Substitutions in an Antibody Fv Against an Enterococcus DUF3883 Domain-Containing Protein

The target is a DUF3883 domain-containing protein from Enterococcus, shown here as a sequence that may be one domain of it: MGEEIVVKYEKNRLANYPNLARNVKQVSLTDDSLGYDIRSYNEDGTERQIEVKSTSSLKSKKLEFYLSANELQRAKILPNYLLYRVFDVEESPEIVMIESPFSIEKIDEIDITPTNYFVQIKTD

The starting design is an antibody Fv, with VH and VL each numbered sequentially from its own first residue: VH: QVQLKESGPGLVQPSQTLSLTCTVSGFSVSIYIVNWVRQATGRGLEWMGGVNSDGKTSYNSALKSRLTITRDTSKSQVFLKMHSLQSEDTATYYCARYPLDDSDEEDDKAAWGQGTTVTVSS VL: DIQMTQSPASLSASLGETVTIECRASEDVNGYLAWYQQKPGKSPQLLIYNADKLDTGVPSRFSGSGSGTQYSLKINSLQSEDVASYFCQHLYNASKTFGGGTKLELK

Structure prediction before any mutation:
Amino acid sequence: MGEEIVVKYEKNRLANYPNLARNVKQVSLTDDSLGYDIRSYNEDGTERQIEVKSTSSLKSKKLEFYLSANELQRAKILPNYLLYRVFDVEESPEIVMIESPFSIEKIDEIDITPTNYFVQIKTD
Amino acid sequence: QVQLKESGPGLVQPSQTLSLTCTVSGFSVSIYIVNWVRQATGRGLEWMGGVNSDGKTSYNSALKSRLTITRDTSKSQVFLKMHSLQSEDTATYYCARYPLDDSDEEDDKAAWGQGTTVTVSS
Amino acid sequence: DIQMTQSPASLSASLGETVTIECRASEDVNGYLAWYQQKPGKSPQLLIYNADKLDTGVPSRFSGSGSGTQYSLKINSLQSEDVASYFCQHLYNASKTFGGGTKLELK
């Protein structure tokens, strides 16, 4: 649901560039190894690599969400990464866009707390 | 269902500022584009401007110097302000959503308000 | 702004005839062109988008064609409910200009 909303948002953001808008794609449906959900574009044709995090909660100034370890690793190395936070996803969606939130320039402005561990025990 | 409805004054005096409101339902103005179009009696349609999903505005170059389009996403409203009105600005004013790409979804289809008639007369 | 020139400005035809309305853009609009029908006292209604795609519920006697700078709306087997004004509009860039319109009347 949130990813479909972001596709519509991006096509409407790019309505003045319909050749770019038509190429906006939910890439997570065909290749979940890419580390992002939506391929979109800046107005100059350069790519946007969009990760979508949606919630049914109303818009808040605190942006809190969960990432898997793989998602965080990919977010740190993708060259054109953006995070779209979708609030109120089931009713009146609003999107907050954050460019490169995990870049070297911005990493000190965020708090990241690990929550899950993969455990392997050898039982021989 | 997608709906748009224009509201504002029906009669204004020359040189005054026109303020119109487009109230929408059935879709989010933070996601979809809303445009303003006007039509003088017996004349063609004139695109005035619009506001995209990210809040960026575009304006007809002939109107740009006196036209401002804004929105309040929490109220599902898009606003049109146009100053320095003259008799030539007498028209029916529409807000509209244009079709999005090749989509069959009902919430992606074009939609027009009923229009609100504005007369500029002393 | 891209200028849209629509012809003819007015048209009279008989029931059952086929009519064609032309729309020329001053620049290539790459098929991003819509056609609207407007009946007296009513808001415009979308007929065709992307040059040749019929909107849902539009009768198949309407068709659109064209590419580049030249586009046409065709109405086969004219019906009395087709009496209206018709407008083209490009959606190619930020300036979403309309054609001047064609008023269709019955003979």

Every structure and every outcome below is computed, not measured, so all statements about binding are predictions.

1. The first round tests VH Lys109Arg, in CDR-H3, with the starting design as the reference. The substitution is predicted to leave binding about where it was. Lys109 has no steady contact with the target, and Arg109 has none either. Both side chains are long and positively charged, so the exchange probably changes little because it keeps the same character at a position that does not touch the target. Elsewhere in CDR-H3, VH Asp101 now forms a salt bridge with the target's Arg22, but this brings no visible benefit. The starting design remains the reference.

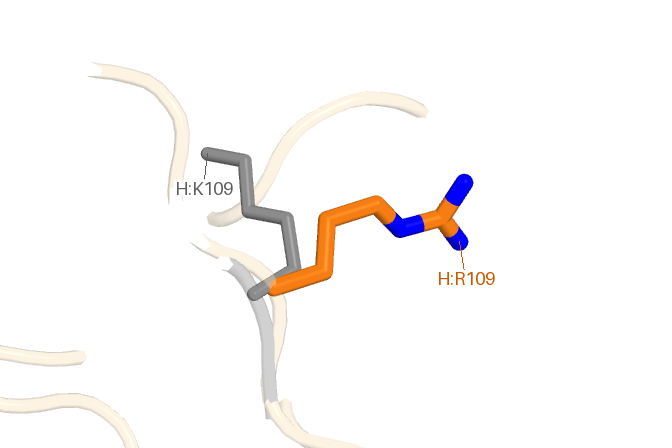
VH Lys109Arg, with the old side chain in gray and the new one in orange; the target is colored blue in these close-ups, but none of its residues is close enough to be drawn here. Only one of the repeated predictions is pictured each time, with dashes for its possible hydrogen bonds; the text counts only contacts that most of the models share.

2. This round makes VH Tyr32Trp, in CDR-H1. The variant scores level with the reference in the predictions. Tyr32 hydrogen-bonds to the target's Lys8. Trp32 gives up that bond and makes only slight contact with Lys8 and Asn12 of the target. A second change appears in CDR-H2, where VH Asp54 now lies near the target's Glu43, a pairing of like charges. Neither loss shows up as a clear penalty, which suggests that the bond from Tyr32 to Lys8 contributes little by itself. The reference is unchanged.

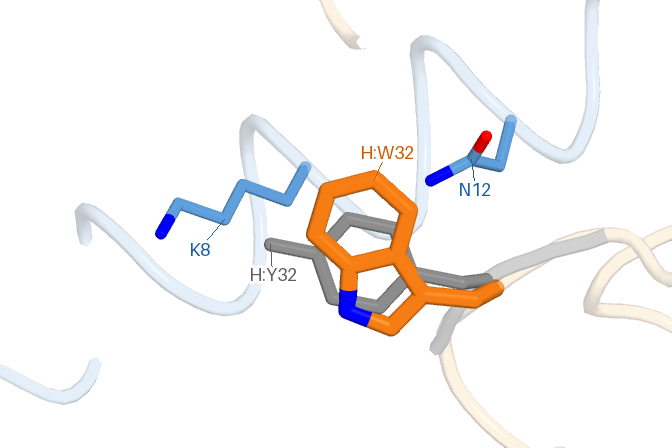
VH Tyr32Trp, drawn with Lys8 and Asn12 of the target.

3. Next comes VH Ser53Tyr, in CDR-H2. It is computed to be strongly unfavorable, falling far below the reference. The side chain of Ser53 hydrogen-bonds to the target's backbone at Tyr9 and Arg13, and the residue also packs against Tyr9 and Asn12. Tyr53 still packs against Tyr9 and Arg13, but the hydrogen bonds are gone. Its neighbors suffer too: VH Ile33 no longer packs against the target's Ala15, VH Asn52 loses its hydrogen bond to the backbone of Arg13, and VH Asp54 no longer packs against Arg13. The likely reason is size, since a bulky aromatic ring in place of a small serine could push the surrounding loop out of its close fit. The starting design stays in place as the reference.

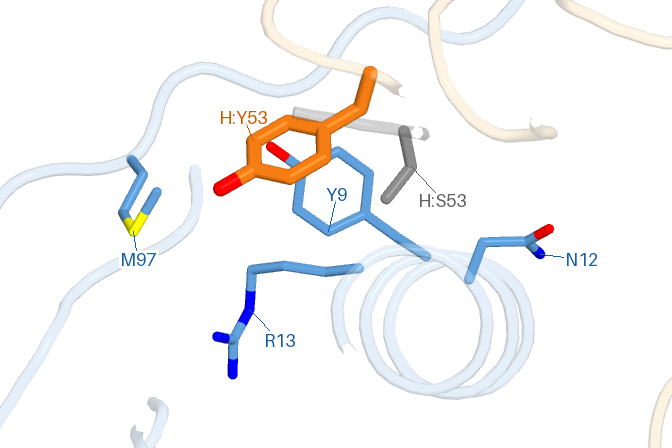
VH Ser53Tyr, drawn with Tyr9, Asn12, Arg13 and Met97 of the target.

4. The substitution here is VH Ser28Ala, in CDR-H1. It is predicted to strengthen binding, by a plain margin. On its face the contact change points the other way: the side chain of Ser28 hydrogen-bonds to the target's backbone at Pro93, whereas Ala28 touches Pro93 only lightly. The one gain nearby is that VH Tyr32 now packs against the target's Asn12. The contacts therefore do not fully explain the result. One possible reading is that a small nonpolar side chain suits the spot beside a proline better than a polar one does. The design carrying Ser28Ala becomes the new reference.

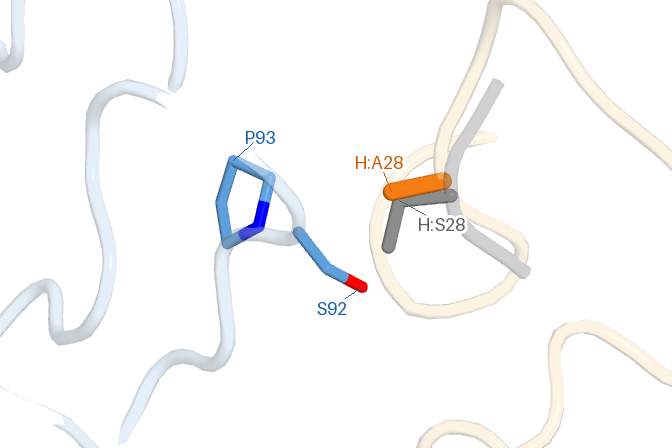
VH Ser28Ala, drawn with Ser92 and Pro93 of the target.

5. VH Ile33Ala, also in CDR-H1, is now added to Ser28Ala. The pair scores above the reference, again by a plain margin. In the reference, Ile33 hydrogen-bonds to the target's Asn12 through its own backbone, and Ala33 keeps that bond, as a backbone contact can survive a change of side chain. Elsewhere there is give and take: VH Leu100 gains packing against the target's Lys8, while VH Asn52 loses its hydrogen bond to the backbone of Arg13. A plausible inference is that the smaller side chain relieves crowding while the useful backbone bond stays, although the contacts do not prove it. The reference now carries Ser28Ala and Ile33Ala.

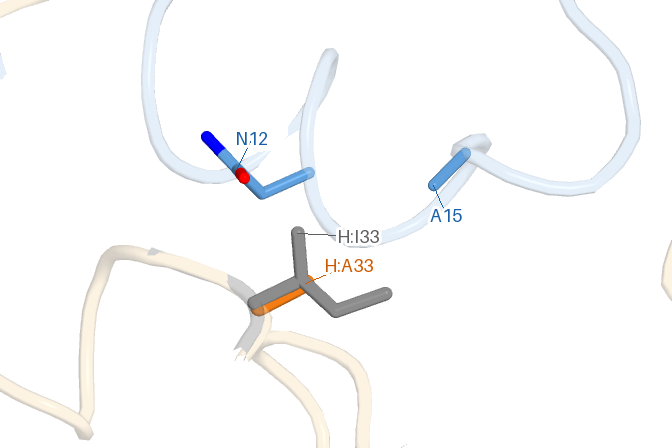
VH Ile33Ala, drawn with Asn12 and Ala15 of the target.

6. This round changes VH Ser30Gln, another CDR-H1 position. Binding is expected to stay about the same. Ser30 hydrogen-bonds through its side chain to the target's backbone at Pro93. Gln30 keeps that bond, adds one to the target's Ser92, and packs against Pro93 and Glu94. VH Tyr32 also gains a hydrogen bond to the target's Lys8 and packs against it. The contact list grows, yet the prediction does not improve. Perhaps holding a longer, more flexible side chain in place costs about as much as the extra contacts return. The reference does not change.

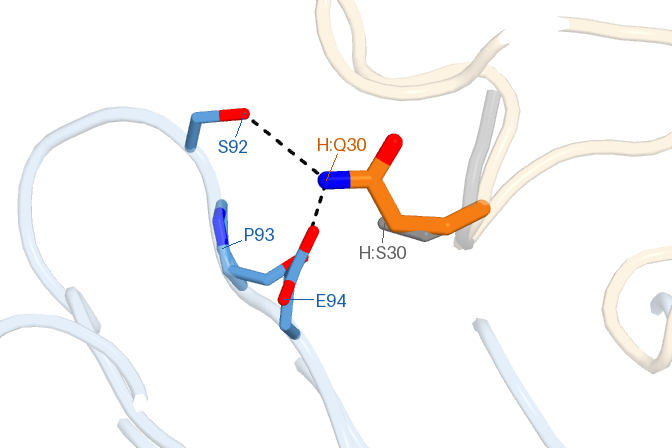
VH Ser30Gln, drawn with Ser92, Pro93 and Glu94 of the target.

7. Position 53 in CDR-H2 returns with VH Ser53Gly. This variant is predicted to weaken binding and scores plainly below the reference. Glycine has no side chain to offer, so the hydrogen bonds from Ser53 to the backbone of the target's Tyr9 and Arg13 disappear, leaving only a light touch on Tyr9. Nearby residues compensate in part: VH Tyr32 packs against Lys8, VH Asn52 against Arg13, and VH Asp54 against Tyr9. These gains do not rescue the prediction. Ser53Tyr lost the same hydrogen bonds, so both results are consistent with a need for a small side chain that can also hydrogen-bond. The reference keeps Ser53.

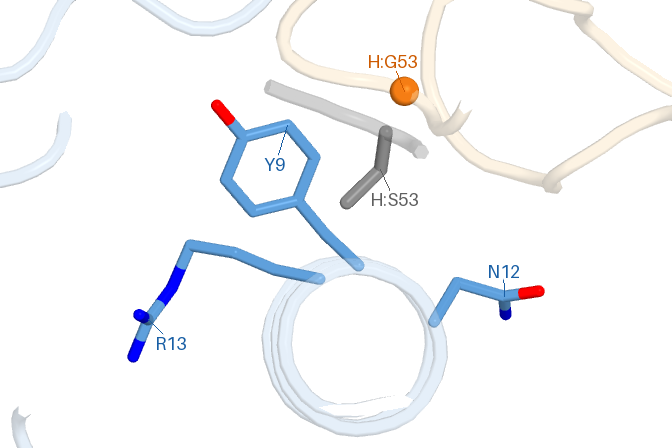
VH Ser53Gly, drawn with Tyr9, Asn12 and Arg13 of the target.

8. Attention moves to the light chain with VL Tyr92Phe, in CDR-L3. The substitution is computed to be neutral. Tyr92 lies at the edge of the contact, lightly touching the target's Asn16, Pro18 and Asn19, and Phe92 does the same. The two side chains differ only by a hydroxyl group, and in the reference that group makes no hydrogen bond to the target, so little is likely to be lost with it. VH Tyr32 gains a hydrogen bond to Lys8 and packs against it, again without a visible effect. The reference stands.

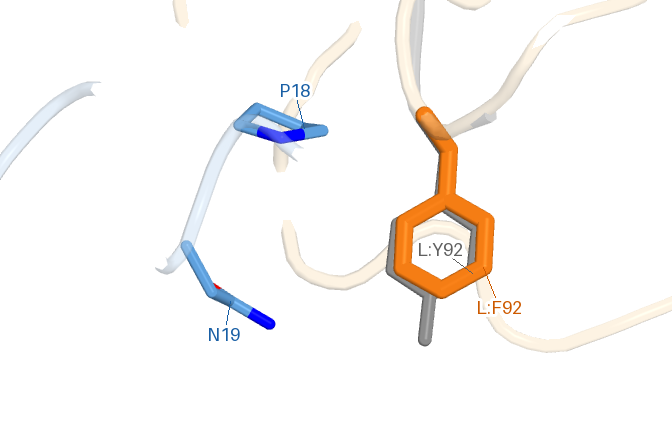
VL Tyr92Phe, drawn with Pro18 and Asn19 of the target.

9. The neighboring CDR-L3 residue is altered in VL Asn93Tyr. Its predicted affinity matches that of the reference. Asn93 only grazes the target's Asn16, and the much larger Tyr93 does no more. Extra size and aromaticity seem to find nothing to pack against here. The only other change is that VH Tyr32 packs against Lys8. The reference is kept.

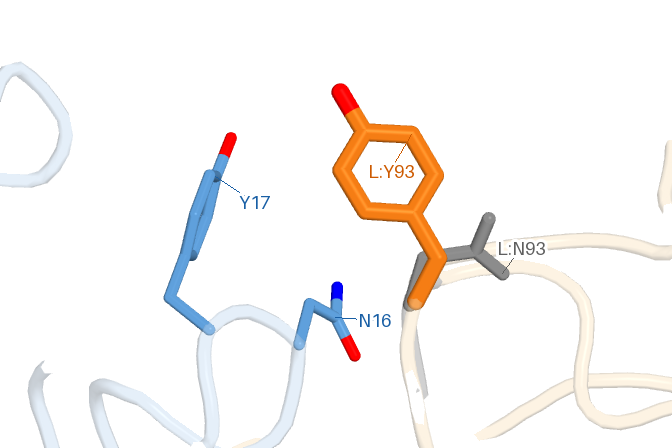
VL Asn93Tyr, drawn with Asn16 and Tyr17 of the target.

10. The substitution in this round is VH Ile31Leu, in CDR-H1. It is predicted to make no real difference. Ile31 packs against a group of target residues, Ile5, Lys8, Tyr9, Pro93 and Ile95, and its backbone hydrogen-bonds to Asn12. Leu31 keeps the backbone bond and the packing on Ile5, Tyr9 and Pro93, but loses Lys8 and Ile95. In CDR-H3, VH Asp107 gains a salt bridge with Lys8 while VH Leu100 stops packing against it. Isoleucine and leucine are nonpolar and equal in size, which probably explains why one can stand in for the other. The reference retains Ile31.

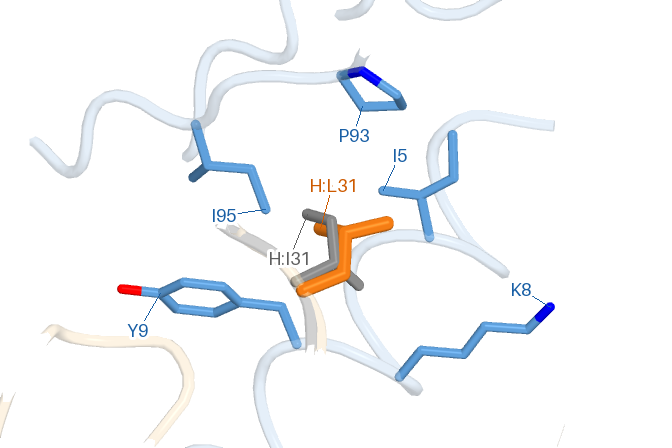
VH Ile31Leu, drawn with Ile5, Lys8, Tyr9, Pro93 and Ile95 of the target.

11. VH Asp101Glu, in CDR-H3, lengthens an acidic side chain. The variant is expected to bind about as well as the reference. Asp101 makes only light contact with the target's Lys11 and Arg22, while Glu101 packs against Arg22 and forms a salt bridge with it. VL Tyr32 also packs against Arg22. The charge match is sensible, but the prediction does not reward it. A salt bridge to this same arginine brought no benefit in the first round either. One possible reason is that a charged pair at a watery surface gains little over the water it displaces. The reference is unchanged.

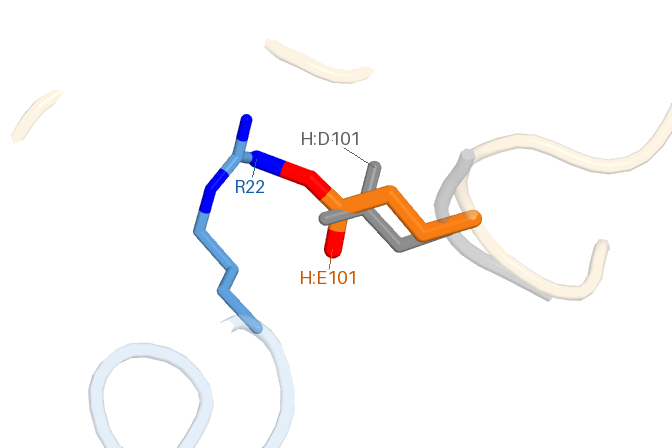
VH Asp101Glu, drawn with Arg22 of the target.

12. In CDR-H2, the round tests VH Ser58Leu. The result scores on a par with the reference. Ser58 hydrogen-bonds to the target's Asn16, whereas Leu58 packs against that residue instead. A polar contact is traded for a nonpolar one, and the two appear to be worth roughly the same here. Ser58 stays in the reference.

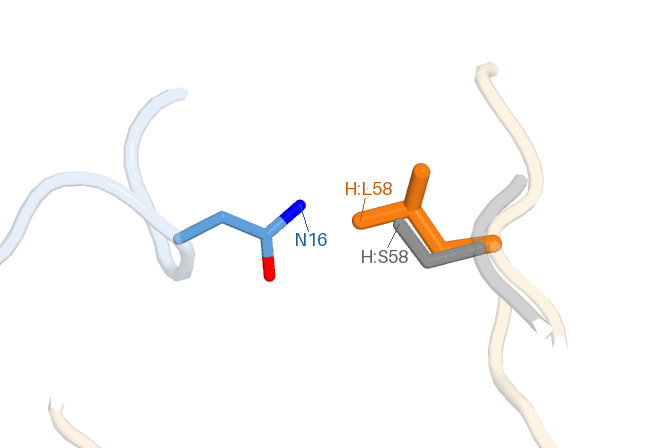
VH Ser58Leu, drawn with Asn16 of the target.

13. VL Asn93Leu revisits the CDR-L3 position that earlier received tyrosine. Once more, the predicted change in binding is negligible. Leu93 touches the target's Asn16 as lightly as Asn93 does. In CDR-L1, VL Asn30 loses its hydrogen bond to the target's Asn19, while VH Tyr32 gains a hydrogen bond to Lys8 and packs against it. With polar, aromatic and nonpolar side chains all performing alike, this position seems too peripheral to matter much. The reference is retained.

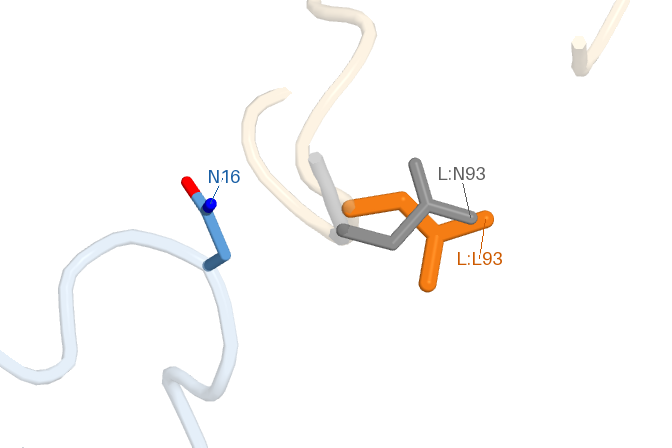
VL Asn93Leu, drawn with Asn16 of the target.

14. The next residue along CDR-L3 is trimmed by VL Ala94Gly. Its effect on binding is computed to be close to nil. Ala94 packs against the target's Asn16, and Gly94 barely reaches it. Removing one methyl group takes away only a small nonpolar contact, which may be why the prediction hardly moves. Ala94 remains in the reference.

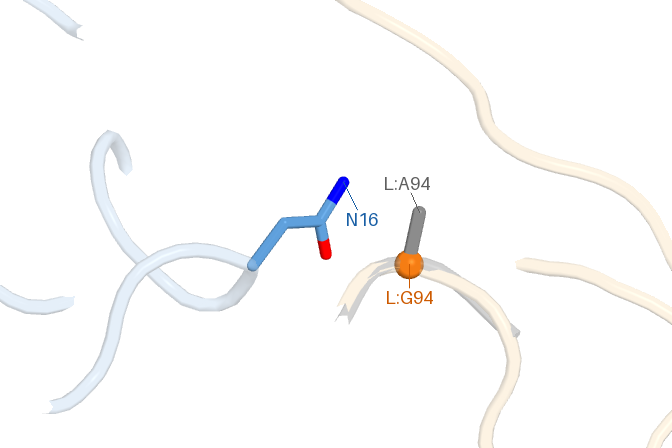
VL Ala94Gly, drawn with Asn16 of the target.

15. The same position is enlarged by VL Ala94Val. This, too, is predicted to leave affinity essentially unaltered. Val94 packs against the target's Asn16 just as Ala94 does, and VH Tyr32 gains a hydrogen bond to Lys8. The slightly larger nonpolar side chain evidently fits, but adds no new packing partner. The reference is not replaced.

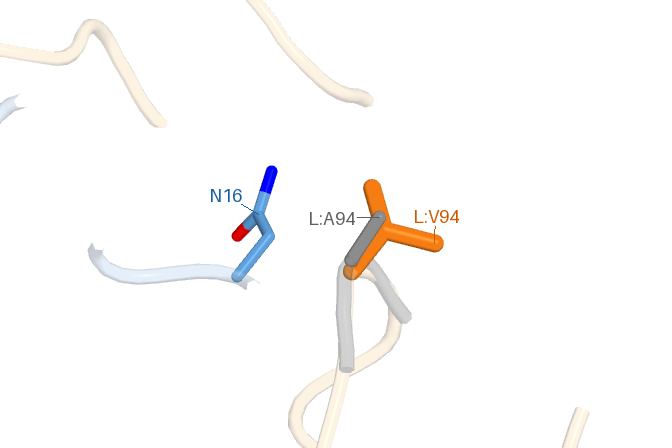
VL Ala94Val, drawn with Asn16 of the target.

The best design overall is therefore the one that carries VH Ser28Ala and VH Ile33Ala, and it is predicted to bind far better than the starting design: VH: QVQLKESGPGLVQPSQTLSLTCTVSGFAVSIYAVNWVRQATGRGLEWMGGVNSDGKTSYNSALKSRLTITRDTSKSQVFLKMHSLQSEDTATYYCARYPLDDSDEEDDKAAWGQGTTVTVSS VL: DIQMTQSPASLSASLGETVTIECRASEDVNGYLAWYQQKPGKSPQLLIYNADKLDTGVPSRFSGSGSGTQYSLKINSLQSEDVASYFCQHLYNASKTFGGGTKLELK

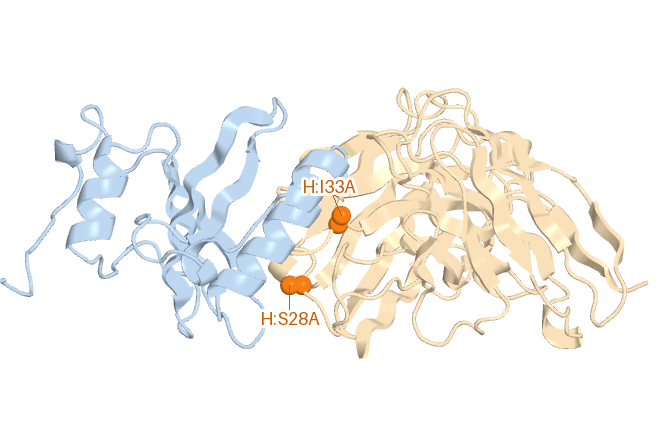
The whole final complex, with the target in pale blue, the binder in pale orange, and the side chains at VH Ala28 and Ala33, which differ from the start, as orange spheres.

What this target appears to want is a close-fitting heavy chain over its helical residues from Ile5 to Arg13 and the nearby stretch from Pro93 to Ile95. The predictions favor a small side chain at VH 53 that can hydrogen-bond to the target's backbone at Tyr9 and Arg13. Serine does this, while both glycine and tyrosine are unfavorable, tyrosine severely so. They also favor alanine over serine at VH 28 and over isoleucine at VH 33. Each was tested by itself against its reference, but no other replacement was tried at either position, so the reasons remain tentative.

At VH 31, a medium-sized nonpolar side chain suits the patch formed by Ile5, Tyr9 and Pro93, and isoleucine and leucine serve equally well. The target's Lys8 is met by acidic VH residues Glu105 and Asp108, and its Glu43 by VH Lys56. These opposite charges make sense, but no substitution tested them directly, so keeping them is a cautious choice, not a demonstrated need.

The light chain covers Asn16, Pro18, Asn19 and Arg22. Its positions 92, 93 and 94 tolerate every change tried, which makes them poor places to look for large gains but possible places to adjust other properties.

Two cautions follow. Avoid bulk where the fit is tight, above all at VH 53. And do not judge a design by its number of contacts: Ser30Gln and Asp101Glu added interactions without a predicted gain, while Ser28Ala lost a hydrogen bond and still improved.